Q: What is the target, and where does the binder sit on it?

A: It is a bacteriocin immunity protein from Companilactobacillus, possibly just one domain of it. The binder, an antibody Fv, sits on a largely helical surface where hydrophobic patches lie among charged side chains. All structures and binding outcomes here are computed, not measured.

Q: Here is the target: MSNEKKMAELAKINELLEKLNKSVSKDDMSVKSAIQATYNQINKPEKDTQKYKQVPEAVQDLNRKLQNMAVAKKYHFSEEQNKVLNQLQSSSRGSLLGGSIGIINGAVFH

And here is the starting Fv: VH: QVQLVQSGAEVKKPGASVKVSCKAFGYTFILYIIHWVRQAPGQGLEWVGWIRPFSGDTNYAQKFQGRVTMTRDTSISTAYMELSRLRSDDTAVYYCARDLYLGQGFDIWGQGTMVTVSS VL: DIQMTQSPSSVSASVGDRVTIACRASESIGKYVNWYQQRPGKAPQLLIYAANKLHSGVPSRFSGSGSGTDFTLTINSLQPEDFATYYCQQLNPDSATFGGGTKLEIK

Computed backbone of the complex, before any changes:
């Protein structure tokens, strides 16, 4: 995959993380903290190719944190939030080998 | 090294338009939002708007709706701000700045472009 | 439409002094406050983000605190290079709002 295509996928992932963060109330600090940690993990490396390599683990960790919150009934994700999470998973899967299916509020991620 | 380099100073008459450029160096241009902020002489900072270079999406402060257009050319890593129907109170230094996503502030600023509007 | 009210508008101080600058948001904004330093004739530079986190390369004499609506920037043991104008900022995905600025002048 070309470096330009990898950078476009990174930009899309950052935009999806921002959309997700905007949709979460400022009072839901655990959810916002998880989104921030995901962004920081992806974008911490100085080299862009190293940022791209962070994506599968970072998105997987986010999905686990959010799934745990939904199962524990600590947060209820809206339909629009689940759409953003689906897009995020699809973008991370399309750039990487393998993937996982996550469940948020009963939604299935591919 | 990471930097934003802006076009040079402009002198315009009322009613004209100005287009300021902001070229990014040392980082991947499409990964970050670019904001435009202006500062009239002796005054504070005033937010004009932002552009997402990847998508081209924009959002403008209400004060500038209808007069400002922000664009970009990803092939040369350059953002643009065009302000039309200029008036004397548009005299200011115009800055571009890179947004550190998720509320982490503007970490890199251009050097500023002085726009002077006088009859 | 969040307003950021910054005070004082100016302050005179000496090298070695401690200075505190206040910023108040018109509604609760959590910790989403940034602080900038602007030296005369220069672009602003990020000092503090997320209310209390130092940006890379910023000296430890700068600190920030607050959450909700009331925020402060503190400069311990002022140095000659600290005489500048300081701005707080609320930043969200849709917009940014700057405080009116605080000019720190040498006495």
């Amino acid at each position: 995959m070309s470096n330009e295509k990898k950078m476009a996928e990174l930009a899309k992932i950052n935009e999806l993380l921002e959309k997700l963060n905007k949709s979460v109330s400022k009072d839901d600090m655990s959810v916002k903290s998880a989104i921030q940690a995901t962004y920081n993990q992806i974008n911490k490396p100085e080299k862009d190719t190293q940022k791209y390599k962070q994506v599968p683990e970072a998105v997987q960790d986010l999905n686990r944190k959010l799934q745990n919150m939904a199962v524990a009934k600590k947060y209820h994700f809206s339909e629009e939030q689940n759409k953003v999470l689906n897009q995020l998973q699809s973008s991370s899967r399309g750039s990487l080998l393998g993937g996982s299916i996550g469940i948020i509020n009963g939604a299935v991620f591919h | 090294q990471v930097q934003l380099v802006q076009s040079g100073a402009e002198v315009k008459k009322p009613g004209a338009s100005v287009k300021v450029s902001c070229k990014a160096f040392g980082y991947t241009f499409i990964l970050y939002i670019i904001h435009w902020v202006r500062q009239a002489p002796g005054q504070g900072l005033e937010w004009v708007g932002w552009i997402r270079p990847f998508s081209g999406d924009t959002n403008y402060a209400q004060k500038f709706q209808g007069r400002v257009t922000m664009t970009r050319d990803t092939s040369i890593s350059t953002a643009y701000m065009e302000l039309s129907r200029l008036r004397s109170d548009d005299t200011a230094v115009y800055y571009c700045a890179r947004d550190l996503y998720l509320g982490q502030g503007f970490d890199i600023w251009g050097q500023g472009t002085m726009v002077t509007v006088s009859s | 439409d969040i307003q950021m009210t910054q005070s004082p508008s100016s302050v005179s101080a000496s090298v070695g002094d401690r200075v505190t600058i206040a910023c108040r948001a018109s509604e609760s904004i959590g910790k989403y406050v940034n602080w900038y330093q602007q030296r005369p004739g220069k672009a602003p530079q990020l000092l503090i983000y997320a209310a209390n986190k130092l940006h890379s390369g910023v000296p430890s004499r700068f600190s920030g605190s607050g959450s909700g609506t009331d925020f402060t920037l503190t400069i311990n043991s002022l140095q000659p290079e600290d005489f500048a104008t300081y701005y707080c900022q609320q930043l969200n995905p849709d917009s940014a709002t700057f405080g009116g600025g605080t000019k720190l002048e040498i006495k």

Numbering runs sequentially along each chain, with no antibody scheme. Each candidate is compared with the parent, the best design so far.

The first makes VH R52Y and VL D94W. VH Arg52 lies against target Glu15 and forms a salt bridge with Glu18, while VL Asp94 pairs with target Lys22. I only have budget for improved binding. Does it qualify?

A: It doesn't; predicted binding falls steeply. No reliable pose emerges. Replacing both charged partners with bulky aromatics probably costs electrostatic attraction, though the two effects can't be separated.

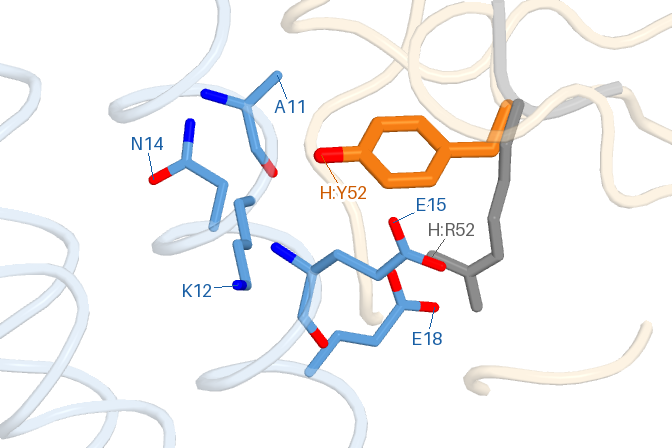
VH R52Y overlaid on the parent's pose near target Glu15 and Glu18, with the old side chain gray, the new one orange and target residues blue. Only one of the repeated predictions is pictured each time, with dashes for its possible hydrogen bonds; the discussion ignores those that don't recur across predictions.

Q: VH Leu31 rests on target Leu10 and Ala11. Evaluate VH L31V: better binder, worse binder, or equivalent?

A: A far worse binder, by prediction, with no dependable placement. Valine is hydrophobic too, but shorter and branched nearer the backbone, so this patch seems to need leucine's reach and shape.

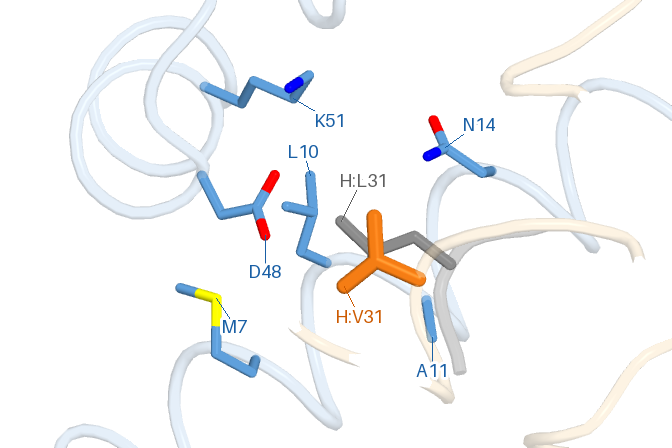
VH L31V beside target Leu10, Ala11 and Asn14.

Q: VH Leu102 contacts target Glu18, Asn21, Ile35, Gln36 and Tyr39, and VL Asp94 pairs with target Lys22. What do VH L102T and VL D94E do to affinity?

A: Nothing meaningful; predicted affinity holds steady, and the parent stays. VH Thr102 only grazes target Glu18, Gln36 and Tyr39, while VL Glu94 keeps the salt bridge. Extensive packing at VH 102 may be dispensable, unless the glutamate compensates.

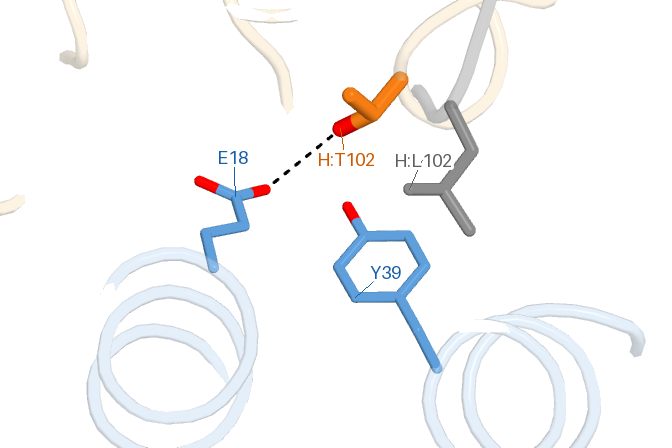
VH L102T near target Glu18 and Tyr39, with the parent overlaid on the new pose.

Q: Next come VH I30L, F54V and L102N. Besides that VH Leu102 patch, they involve VH Ile30, on target Met7 and Ala11, and VH Phe54, on target Ala8, Ala11 and Lys12. Is it true that binding would be unaffected?

A: No, predicted binding would drop sharply, leaving the pose uncertain. Reshaping these hydrophobic contacts together may spoil the fit, but no single mutation can be blamed.

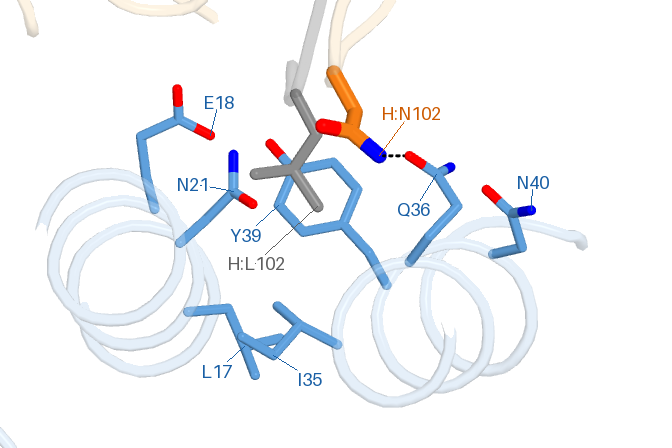
VH L102N among target Glu18, Asn21, Ile35, Gln36 and Tyr39.

Q: Consider VH D57E, VH L102M and VL G30A. VH Asp57 sits near the like-charged target Glu15, VH Leu102 occupies its patch, and VL Gly30 has no lasting contact. Does this earn a place in my budget?

A: It does; predicted binding rises greatly, and all three mutations enter the parent. VH Glu57 has no stable contact, VH Met102 covers leucine's patch, and VL Ala30 brushes target Lys26. Hydrogen bonds appear from the VH Leu31 backbone to target Asn14 and from VH Tyr32 to target Asn43. Eased repulsion may contribute, but the gain belongs to the combination.

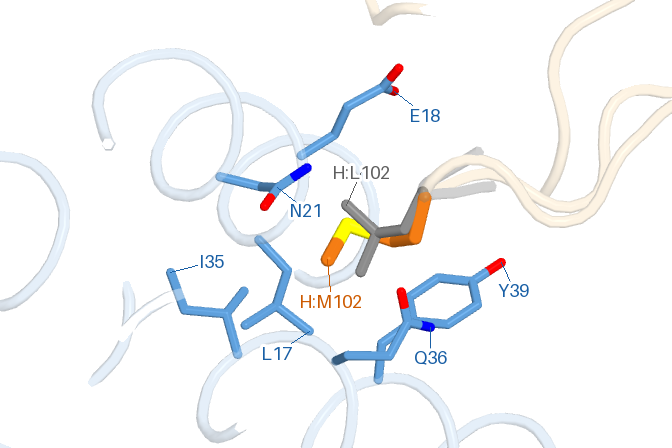
VH L102M among target Glu18, Asn21, Ile35, Gln36 and Tyr39.

Q: VH I30A trims the side chain lying on target Met7 and Ala11. Better, worse, or equivalent?

A: Much worse in the prediction, and without a trustworthy pose. Alanine is probably too small to cover that nonpolar surface as isoleucine does.

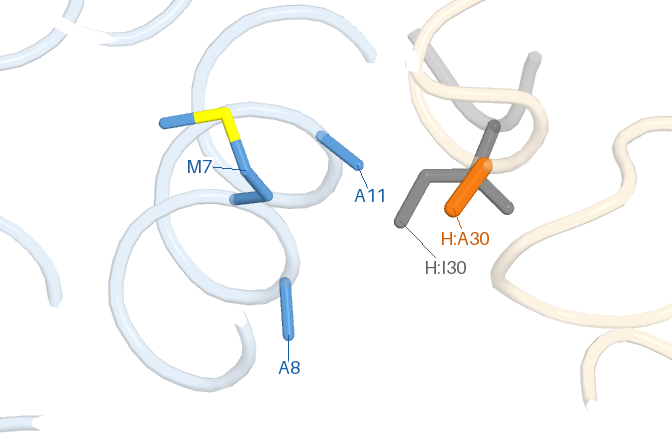
VH I30A facing target Met7, Ala8 and Ala11.

Q: VH Thr28 touches target Met7 and hydrogen-bonds to Asp48. What does VH T28K do to affinity?

A: It lowers predicted affinity considerably. Lysine touches both residues but makes neither that hydrogen bond nor a salt bridge, and VH Tyr32 loses its bond to target Asn43. A short, well-placed hydroxyl apparently serves better here than a flexible positive charge.

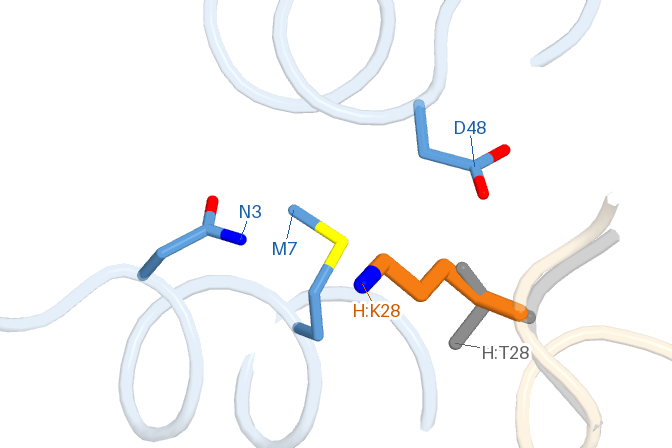
VH T28K near target Met7 and Asp48.

Q: Now take VH L31N, R52K and F54L. VH Leu31 contacts target Leu10, Ala11 and Asn14; VH Arg52 pairs with target Glu18; VH Phe54 covers target Ala8, Ala11, Lys12 and Glu15. Would binding be unaffected?

A: No, it is predicted to fall a long way, with no settled pose. Lysine preserves the charge, but asparagine adds polarity and leucine removes an aromatic face. Lost hydrophobic packing is a plausible cause, though none of the mutations is isolated.

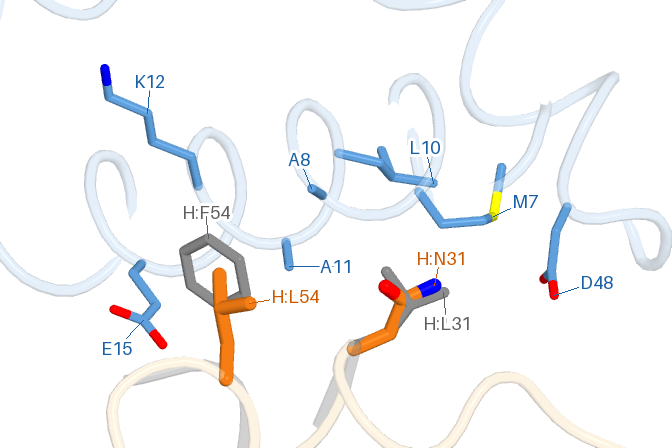
VH L31N and F54L overlaid on the parent's pose, near target Ala8, Leu10, Ala11 and Lys12.

Q: VL Ile29 only skims target Lys26. Does VL I29E qualify as an improvement worth paying for?

A: It doesn't; predicted binding goes down. Glutamate still only skims that lysine, forming no salt bridge, and the VH hydrogen bonds to target Asn14 and Asn43 disappear. The local contact doesn't explain this; perhaps isoleucine supports its loop's shape.

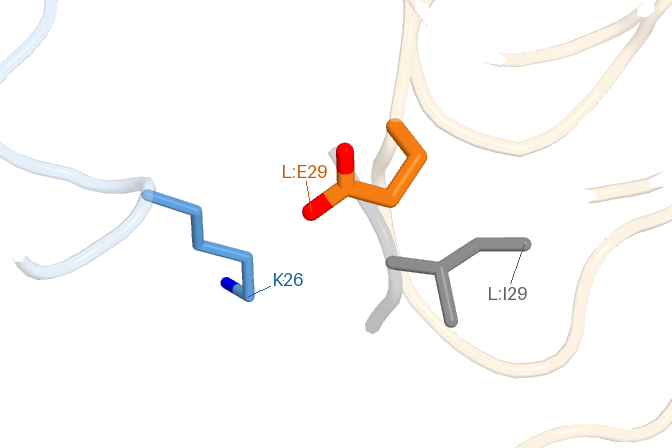
VL I29E beside target Lys26.

Q: Evaluate VH I30Y with VL D94E. The isoleucine rests on target Met7 and Ala11, and the aspartate pairs with target Lys22. Better, worse, or equivalent?

A: A far worse predicted binder, whose placement is unclear. Since VL D94E is tolerated in an earlier combination, suspicion falls on tyrosine, whose ring may fit poorly against the helix.

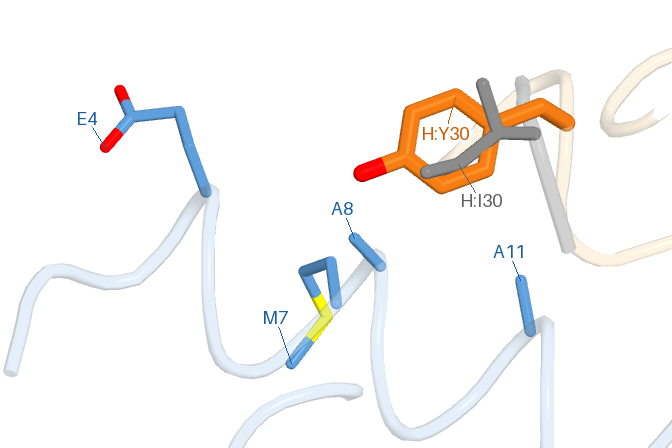
VH I30Y near target Glu4, Met7 and Ala11.

Q: VH Ile30 and Phe54 meet at target Ala11, together covering a strip from Met7 to Glu15. What do VH I30M and F54S do to affinity?

A: They lower computed affinity sharply. VH Met30 makes only faint contact with target Ala8 and Ala11, and VH Ser54 with target Ala11 and Glu15. The bonds to target Asn14 and Asn43 vanish, and VH Glu57 nears target Glu15. VL Glu27 gains a salt bridge to target Lys26, and VH Met102 a backbone hydrogen bond to target Gln36, but these apparently can't replace the lost packing.

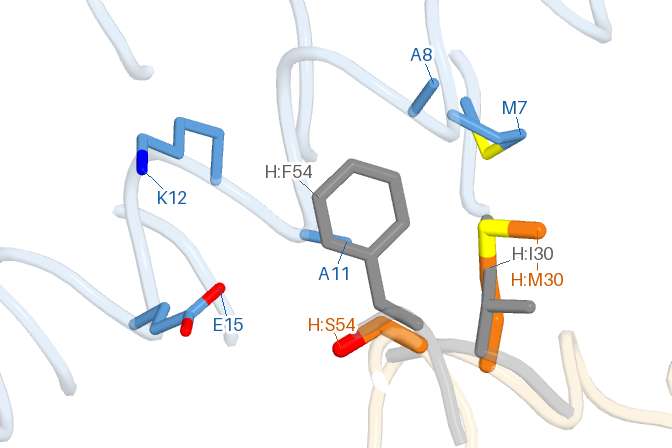
VH F54S and I30M along target Met7, Ala8, Ala11, Lys12 and Glu15.

Q: VH Y101G removes a ring that lies against target Asn14, Glu18 and Tyr39. Does it qualify for my budget?

A: It qualifies; predicted binding goes up, making this the parent. Glycine scarcely reaches target Glu18 and Tyr39. VH Leu31 gains contact with target Asp48, although the hydrogen bonds to target Asn14 and Asn43 go. The contacts don't readily explain the gain; less crowding or a freer backbone may help the loop settle.

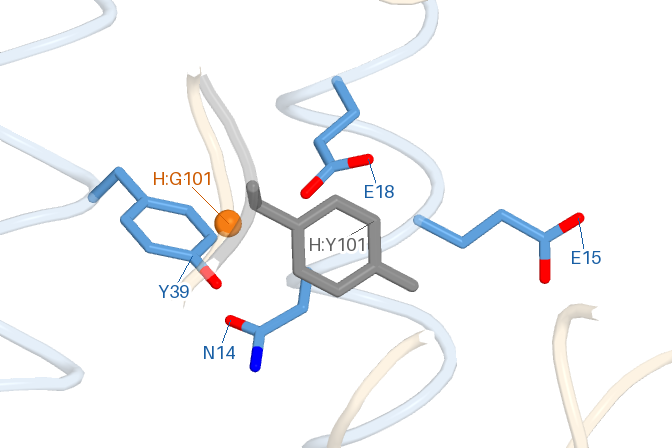
VH Y101G near target Asn14, Glu18 and Tyr39.

Q: VL Ser28 just brushes target Lys26. Is it true that VL S28Y would leave binding unaffected?

A: Yes, predicted binding is essentially unaffected, so the parent stays. Tyrosine does lie against that lysine, but extra contact at this apparent rim seems to add little.

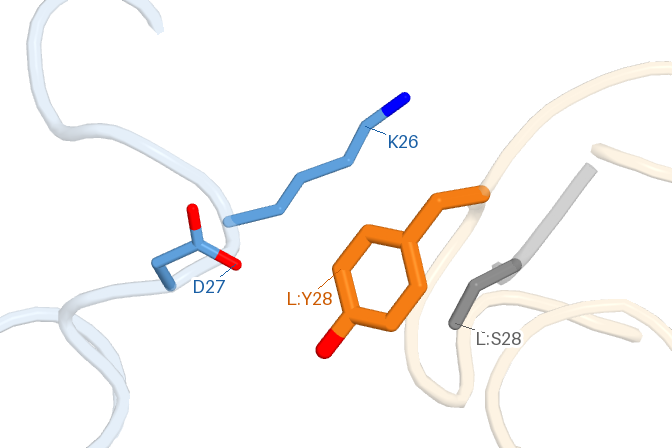
VL S28Y beside target Lys26 and Asp27.

Q: Evaluate VH L31K, VH G101F and VL P93E. VH Leu31 touches target Leu10, Ala11 and Asp48, VH Gly101 grazes target Glu18 and Tyr39, and VL Pro93 rests on target Lys22. Better, worse, or equivalent?

A: Predicted to be far worse, with no credible pose. Charge on a hydrophobic patch, restored bulk at VH 101 and the loss of proline's rigidity could each contribute.

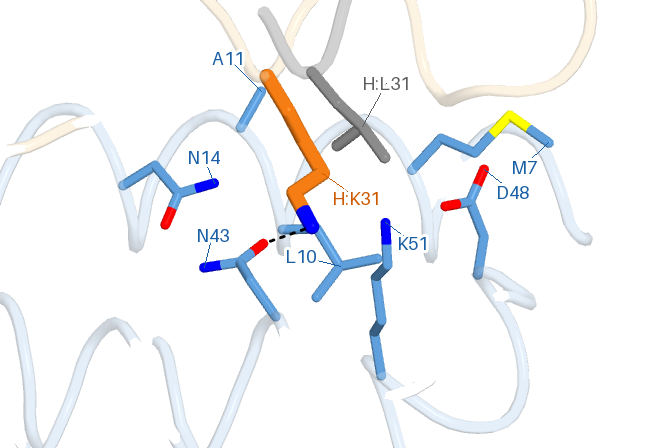
VH L31K near target Leu10, Ala11 and Asp48.

Q: VL Tyr32 now makes only glancing contact with target Gln36. What does VL Y32N do to affinity?

A: Nothing meaningful; modelled affinity holds, and the mutation isn't kept. Asparagine has no persistent contact, suggesting the ring contributes little in this parent.

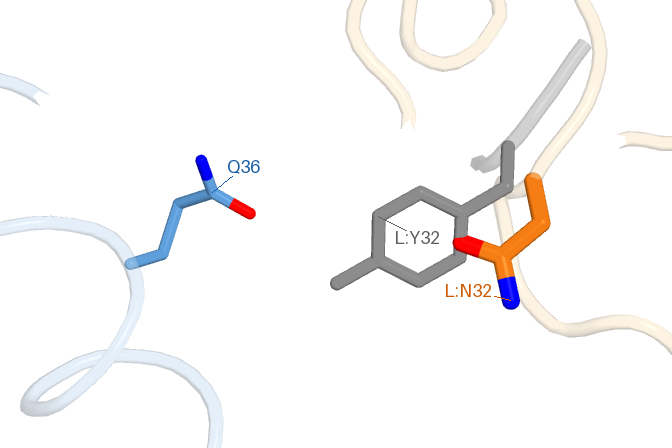
VL Y32N near target Gln36.

Q: VH Ile33 hardly reaches target Glu18, while VH Met102 contacts target Glu18, Asn21, Ile35, Gln36 and Tyr39. Would VH I33T with M102L leave binding unaffected?

A: No, predicted binding would rise, and both enter the parent. VH Thr33 has no regular contact. VH Leu102 covers the same patch and adds a backbone hydrogen bond to target Glu18, and VH Leu31 regains its bond to target Asn14. However, VH Arg52 loses its salt bridge, and VH Thr28 a backbone bond to target Asp48. The loops may seat better, but neither mutation alone can be credited.

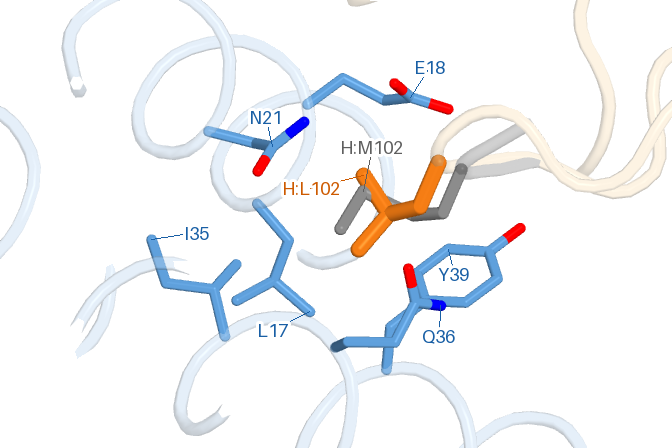
VH M102L among target Glu18, Asn21, Ile35, Gln36 and Tyr39.

Q: VH Arg52 now lies against target Glu15 and Glu18, while VH Pro53 makes no sustained contact. Do VH R52N and P53R qualify for my budget?

A: They don't; predicted binding drops heavily. VH Arg53 forms a salt bridge with target Glu18 and VH Thr28 recovers its backbone bond, but VH Asn52 merely grazes target Glu15. VH Phe54 leaves target Lys12, and backbone bonds from VH Leu31 to target Asn14 and VH Ser55 to target Glu15 disappear. Moving the charge and removing proline probably disturbs the loop's fit.

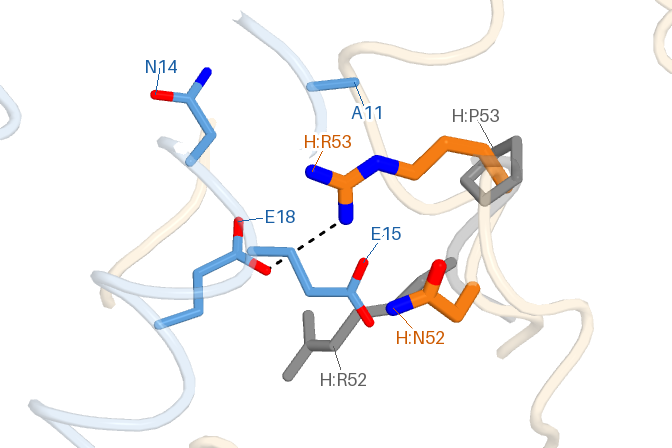
VH R52N and P53R near target Asn14, Glu15 and Glu18.

Q: Which design comes out best overall?

A: The one carrying VH I33T, D57E and Y101G plus VL G30A, with VH 102 back at leucine. It is predicted to bind far better than the start, and its interface is modelled with confidence.

Its sequence is: VH: QVQLVQSGAEVKKPGASVKVSCKAFGYTFILYTIHWVRQAPGQGLEWVGWIRPFSGETNYAQKFQGRVTMTRDTSISTAYMELSRLRSDDTAVYYCARDLGLGQGFDIWGQGTMVTVSS VL: DIQMTQSPSSVSASVGDRVTIACRASESIAKYVNWYQQRPGKAPQLLIYAANKLHSGVPSRFSGSGSGTDFTLTINSLQPEDFATYYCQQLNPDSATFGGGTKLEIK

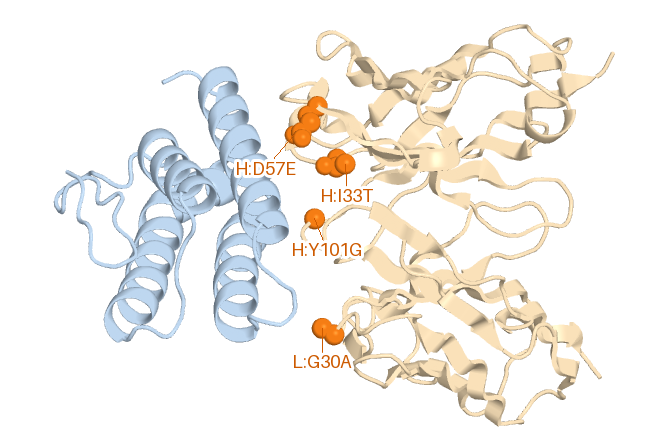
The whole final complex, with the target pale blue, the binder pale orange and side chains that differ from the start as orange spheres.

Q: What does this target want from a binder?

A: The predictions favor closely fitted hydrophobic side chains around target Met7, Ala8, Leu10 and Ala11: VH Ile30, Leu31 and Phe54. Shrinking either of the first two is very costly by itself, while the evidence for phenylalanine comes from combinations.

Around that core, they favor VH Thr28 hydrogen-bonding to target Asp48, VH Arg52 against target Glu15 and Glu18, and an acid at VL 94 facing target Lys22. Hydrogen bonds from VH Tyr32 to target Lys51 and VH Gln104 to target Asn40 are present too, though their worth is untested. Glycine is preferred to tyrosine at VH 101, and leucine or methionine at VH 102 covers the more forgiving patch around target Ile35 and Tyr39.

The predictions argue against resizing the core side chains or making them polar, and against adding a charge merely because an opposite one is near. They favor preserving the fit of the VH loops over gaining a salt bridge at its expense.